# Sequence changes in a minibinder against an ASCH domain-containing protein

The target is an ASCH domain-containing protein from Bacillota.

Target sequence: MESTVKVLSLKEPWASLIAFGPKRIETRSWRTRYRGPLYIHASAARPSRSDPHIRELSELLPGREPACGLILCRCLLTGCVPMDEEFLSSMTDPTERLCGEYAPGRFAWLLGDVQVLSEPVPAKGRLGIWTFTLPDSQL

Starting binder sequence: NEAAREFRQFLSRVERNLLDEDDFERAMRELFRKFPRRTVRALARAAKSASENEDLRFAYEWFIRNN

Predicted structure:
Amino acid sequence: MESTVKVLSLKEPWASLIAFGPKRIETRSWRTRYRGPLYIHASAARPSRSDPHIRELSELLPGREPACGLILCRCLLTGCVPMDEEFLSSMTDPTERLCGEYAPGRFAWLLGDVQVLSEPVPAKGRLGIWTFTLPDSQL
Amino acid sequence: NEAAREFRQFLSRVERNLLDEDDFERAMRELFRKFPRRTVRALARAAKSASENEDLRFAYEWFIRNN
């Protein structure tokens, strides 16, 4: 028995920051109307170890190697909030700000209920929210 | 023409699922920097109309409105 699920791809380390770290807000330049179960996929792109921002983010994931090309966790997409002046002034969590880009005109995609998969699932990533078929044993 | 050729190369990468959101943003910004706004907007509208992915349609819409 298999089920179709919704998946969102992020580069490492941002995918792992959701699955294993503190990131619960995904920041994007455009909105989504989707709400509900969402699986997080680490895209195939390898993070640059020479990038100081990548190094800073990686300190939030001690002892972890990039999990490129794998679906890591499931979560719940609960909201999509435009980053207006009120949102930006009230969103002061320095860890979330480190893990995303907060600027006027962007959107905060709110994630909750993160549950790491017992076995990560290999997949090729796609842009946006995409569909993937998982065996029920992986749900 | 060069703009259409580069846009087709971009779409081919999207179809092969090799781009993430950041790569998409960078590629679209580069296209708008290199070519006339009206030309890239027309190509983006055609791509939006052809896309079955609602989130991708919102992405193209955003770029069309903001460039």

All structures and binding outcomes here are computed predictions, not measurements.

## E to F at position 21

In the binder's second helix, E21 forms a salt bridge with target R28, rests against W30 and lies near the like-charged target E26. With F here, predicted affinity falls. The mutant has no reliable pose, but a rigid aromatic ring may be a poor match for this partly charged patch.

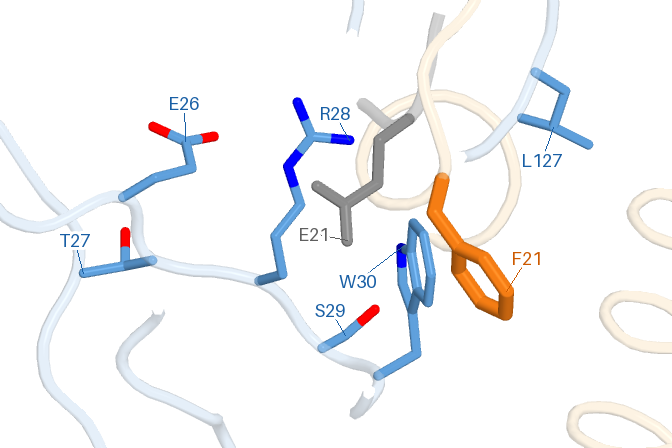
E to F at position 21, with the old side chain in gray, the new one in orange and target residues, including E26, R28 and W30, in blue. Here and below, any dashes link polar atoms that lie close in one sampled model; the discussion ignores those that don't recur across predictions.

## D to Y at position 23 and A to V at position 59

Binder D23, in helix 2, pairs with target K11, while A59, in helix 4, sits against target W30. The double mutant comes out behind in the prediction and cannot be placed with confidence. A lost charge pair or crowding at the tryptophan could each be responsible.

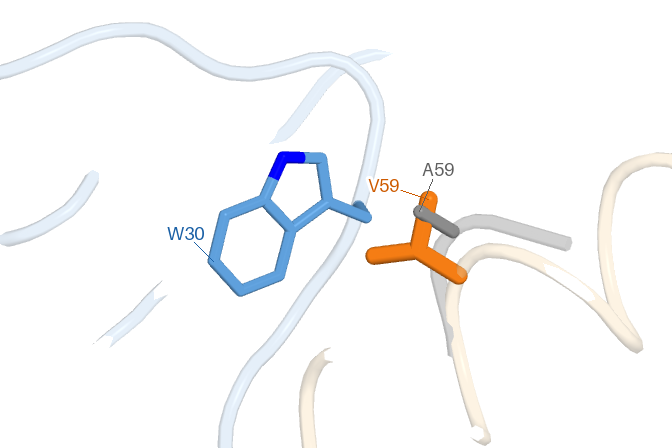
A to V at position 59, beside target W30.

## E to R at position 2

Binder E2, in helix 1, makes no lasting contact with the target. Reversing its charge leaves predicted affinity about the same, and the starting design remains the parent. The arginine also stays clear of the target, which probably explains the tolerance.

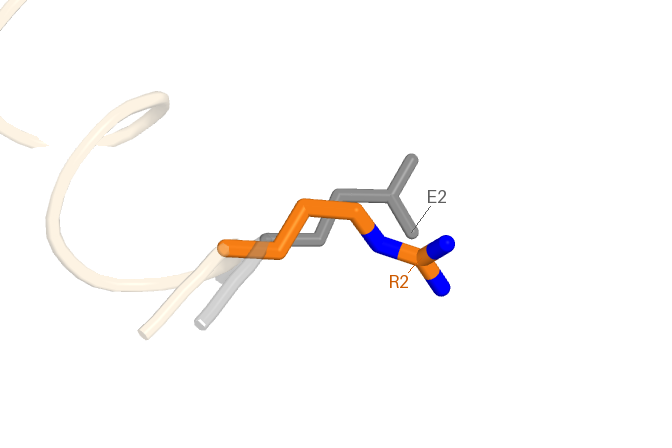
E to R at position 2, with the old binder overlaid on the new pose and no target residue close enough to draw.

## F to E at position 58 and W to H at position 62

In binder helix 4, F58 lies against target R31 and R33, and W62 touches target S29 and hydrogen-bonds to its backbone. Computed binding goes up with these changes, and the mutant becomes the parent.

E58 forms salt bridges with both arginines, while H62 keeps the backbone bond and meets target W30. Elsewhere, binder D22 gains a salt bridge to target K11, and binder E54 loses its bridge to R33. A carboxylate plausibly suits the arginines better than a phenyl ring, although this mutant cannot separate the two changes.

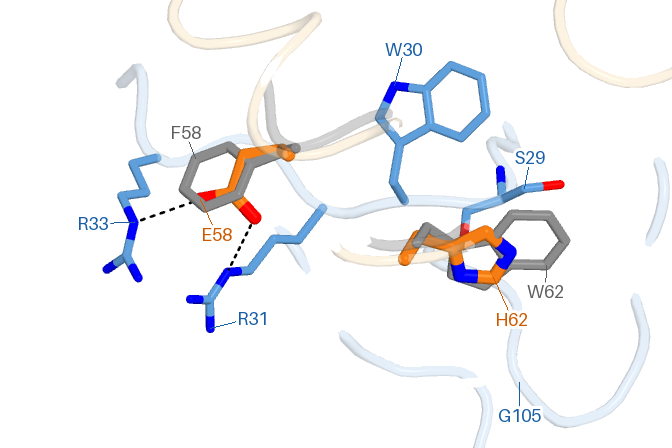
F to E at position 58 and W to H at position 62, with target S29, W30, R31 and R33.

## N to F at position 53

N53, in the binder loop before helix 4, only grazes target L127 and I129 in the parent. Predicted affinity falls steeply with F, and no dependable pose emerges. Such light contacts do little to explain the loss; the loop may need a small polar residue to hold its shape.

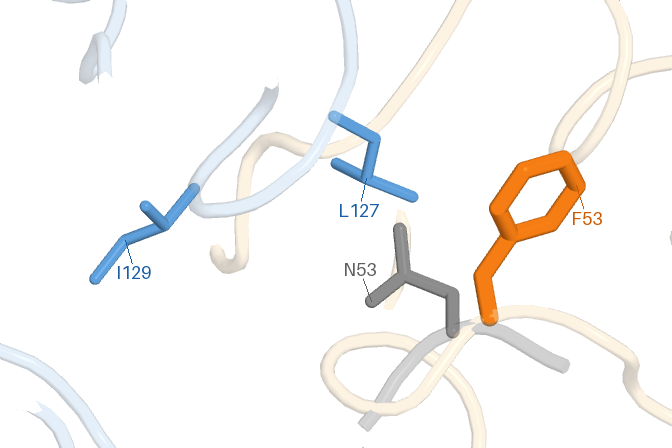
N to F at position 53, overlaid on the parent's pose near target L127 and I129.

## L to I at position 56

Binder L56, in helix 4, makes a hydrophobic contact with target L127. The predicted effect of the change is negative. I56 still reaches L127, but binder N17 loses its hydrogen bond to the backbone of target G125. Branching closer to the helix backbone may shift how the binder sits.

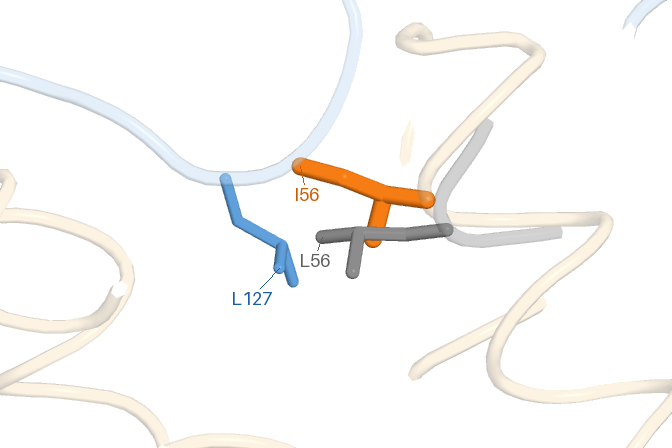
L to I at position 56, next to target L127.

## A to G at position 59

The methyl group of binder A59 rests on target W30. Without it, the mutant comes out ahead in the prediction, and G59 is carried forward.

Glycine only brushes W30, and binder D55 gains a backbone hydrogen bond to that tryptophan. Although glycine usually destabilizes helices, here it may let helix 4 settle closer to the target. This reading also fits the earlier decline with the bulkier valine, though that mutant had a second change.

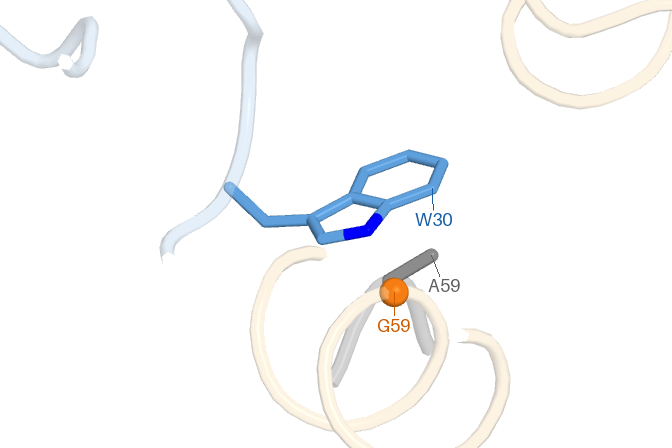
A to G at position 59, beside target W30.

## M to A at position 28 and E to Q at position 54

Neither M28, in binder helix 2, nor E54, in helix 4, touches the target consistently in the parent. Computed binding goes down sharply, and the mutant's placement is uncertain. Direct contacts do not account for this. Weaker packing within the binder or the loss of negative charge near target R33 might contribute.

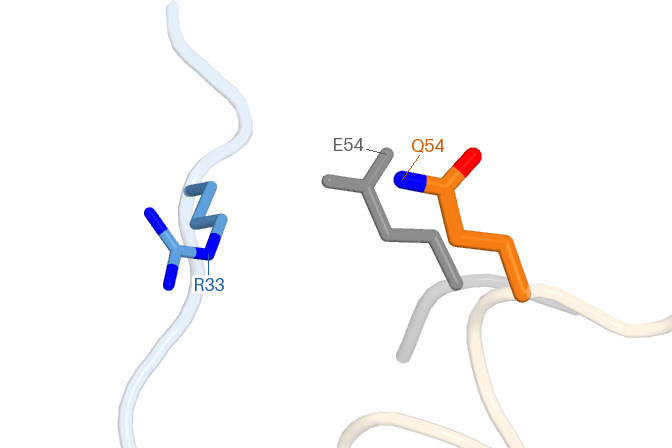
E to Q at position 54, overlaid on the parent's pose near target R33.

## E to F at position 58

Binder E58 leans on target W30 and forms salt bridges with R31 and R33. Restoring the original F has a strongly negative predicted effect. The ring keeps the W30 contact but cannot pair with the arginines, and binder N53 loses a hydrogen bond to the backbone of target I129. This single change supports charge pairing as the value of E58.

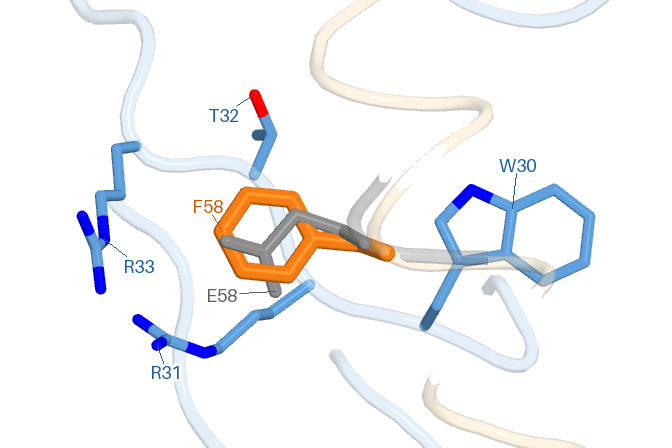
E to F at position 58, with target W30, R31 and R33.

## D to S at position 55

In helix 4, binder D55 lies against target G128 and I129, hydrogen-bonds to the I129 backbone and has a backbone hydrogen bond with W30. The serine mutant comes out far behind in the prediction.

S55 retains the G128 contact and the bond to I129, but loses the W30 bond and the packing against I129. Binder N53 also loses its bond to I129. Serine, shorter and uncharged, appears unable to support this network.

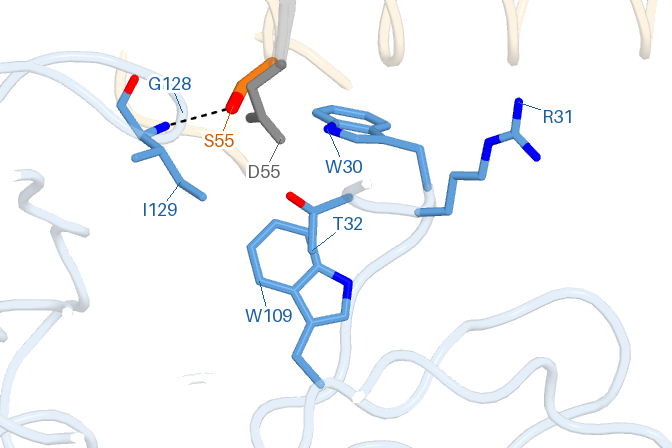
D to S at position 55, with target W30, G128 and I129 among the surrounding residues.

## E to Q at position 54 and E to F at position 58

Binder E54 has no persistent target partner, whereas E58 engages target W30, R31 and R33. Predicted affinity falls by a large margin when both are replaced, and the pose is unresolved. F58 alone already causes a large loss, so the result says little about Q54.

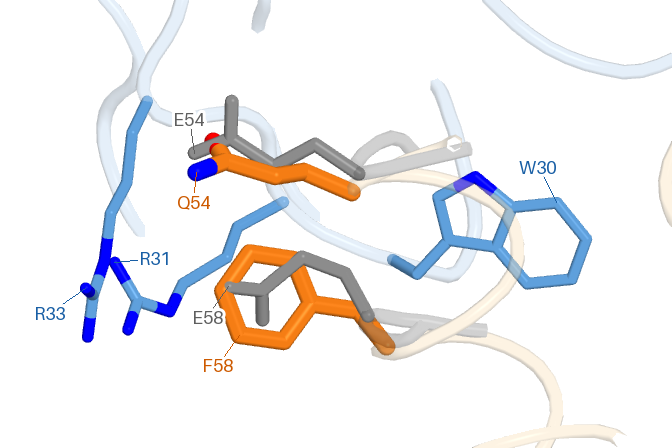
E to Q at position 54 and E to F at position 58, near target W30, R31 and R33.

## N to A at position 67

N67, the binder's last residue, has no stable contact with the target. Computed binding goes down with alanine. The new residue makes no steady contact either, so the interface offers no explanation.

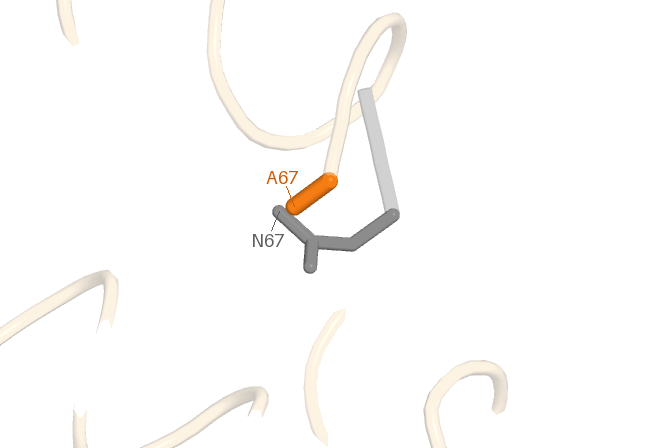
N to A at position 67, with no target residue near enough to show.

## A to E at position 27 and H to W at position 62

Binder A27, in helix 2, has no regular target contact, and H62 now touches only target W30. Predicted affinity rises, and both changes pass into the parent.

E27 stays off the target, while W62 lies against W30 and hydrogen-bonds to the backbone of target S29. Target L127 gains packing from binder V14 and a bond to its backbone from binder N53, although binder D55 loses its bond to target I129. The larger ring may fit better, or the added acid may favor this basic surface; neither change is tested alone.

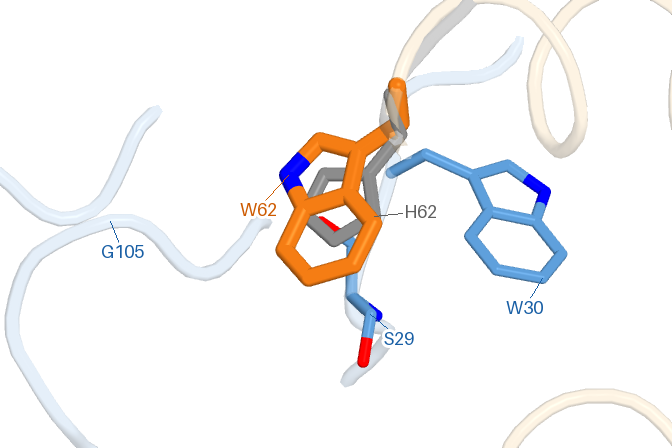
H to W at position 62, with target S29, W30 and G105.

## E to Q at position 21

In this parent, binder E21 touches target R28 and L127, forms a salt bridge with R28 and hydrogen-bonds to the G128 backbone. The predicted effect of the amide is positive, and Q21 is kept.

Q21 gives up those contacts and rests on target W30, an exchange that does not obviously explain the gain. Given the earlier decline with F, the position may favor a flexible polar side chain without needing a charge.

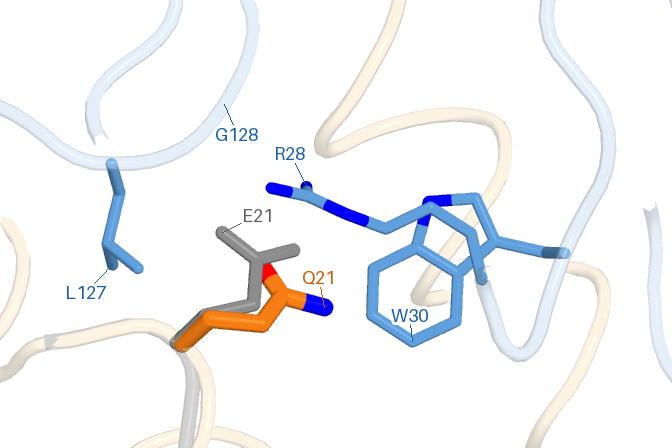
E to Q at position 21, with target R28, W30, L127 and G128.

## E to K at position 58

Binder E58 still contacts target W30 and pairs with R31 and R33. With lysine, computed binding goes down markedly, and no trustworthy pose is found. Repulsion from the arginines, on top of the lost salt bridges, is the likely cause.

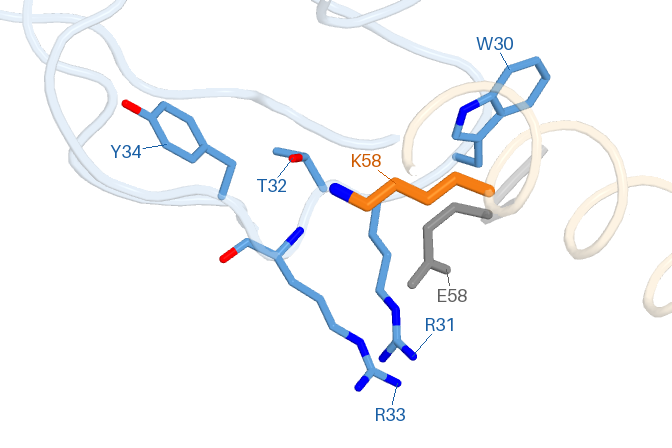
E to K at position 58, overlaid on the parent's pose near target W30, R31 and R33.

## Q to R at position 21 and E to D at position 25

Binder Q21 and E25 both meet target W30 from helix 2, and E25 hydrogen-bonds to target S29. This mutant comes out well behind in the prediction, with no settled pose. Arginine may be repelled by target R28, and aspartate may be too short to reach S29, but their effects cannot be separated.

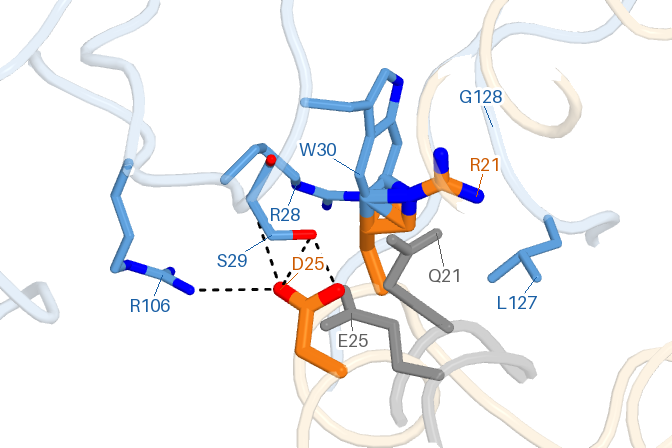
Q to R at position 21 and E to D at position 25, near target R28, S29 and W30.

## The resulting design and what the target favors

The best design is the mutant that introduces Q21, which also carries E27, E58 and G59, with position 62 back at its original W. It comes out far ahead of the starting design in the prediction, and its interface is modelled with confidence.

Final binder sequence: NEAAREFRQFLSRVERNLLDQDDFEREMRELFRKFPRRTVRALARAAKSASENEDLREGYEWFIRNN

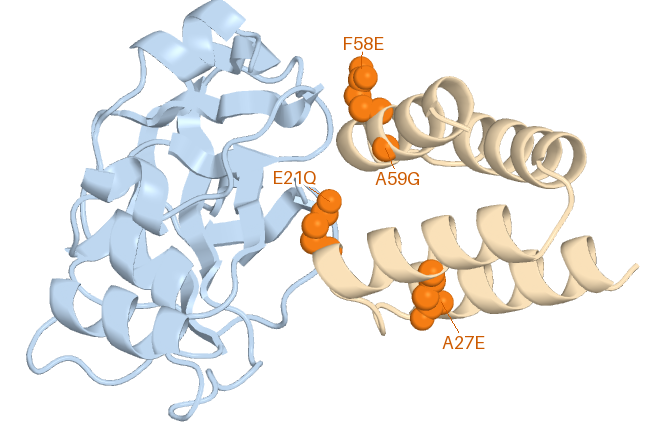
The whole final complex, with the target in pale blue, the binder in pale orange and side chains that differ from the start as orange spheres.

The predictions favor a binder that surrounds target W30, here with Q21, F24, E25, D55, E58, W62 and F63. Single changes support glutamate at 58 to pair with target R31 and R33, aspartate at 55 to link target W30 with G128 and I129, and glycine at 59, probably to leave room. They also favor a neutral amide at 21, leucine over isoleucine at 56 against target L127, and asparagine over phenylalanine at 53. Binder D20 and D22 pair with target K11, and binder N17 bonds to the target G125 backbone, although these positions are untested.

The predictions disfavor phenylalanine at 21, 53 or 58, a positive charge at 58 and serine at 55. Positions without steady target contacts also call for care, since changes there can lower predicted affinity.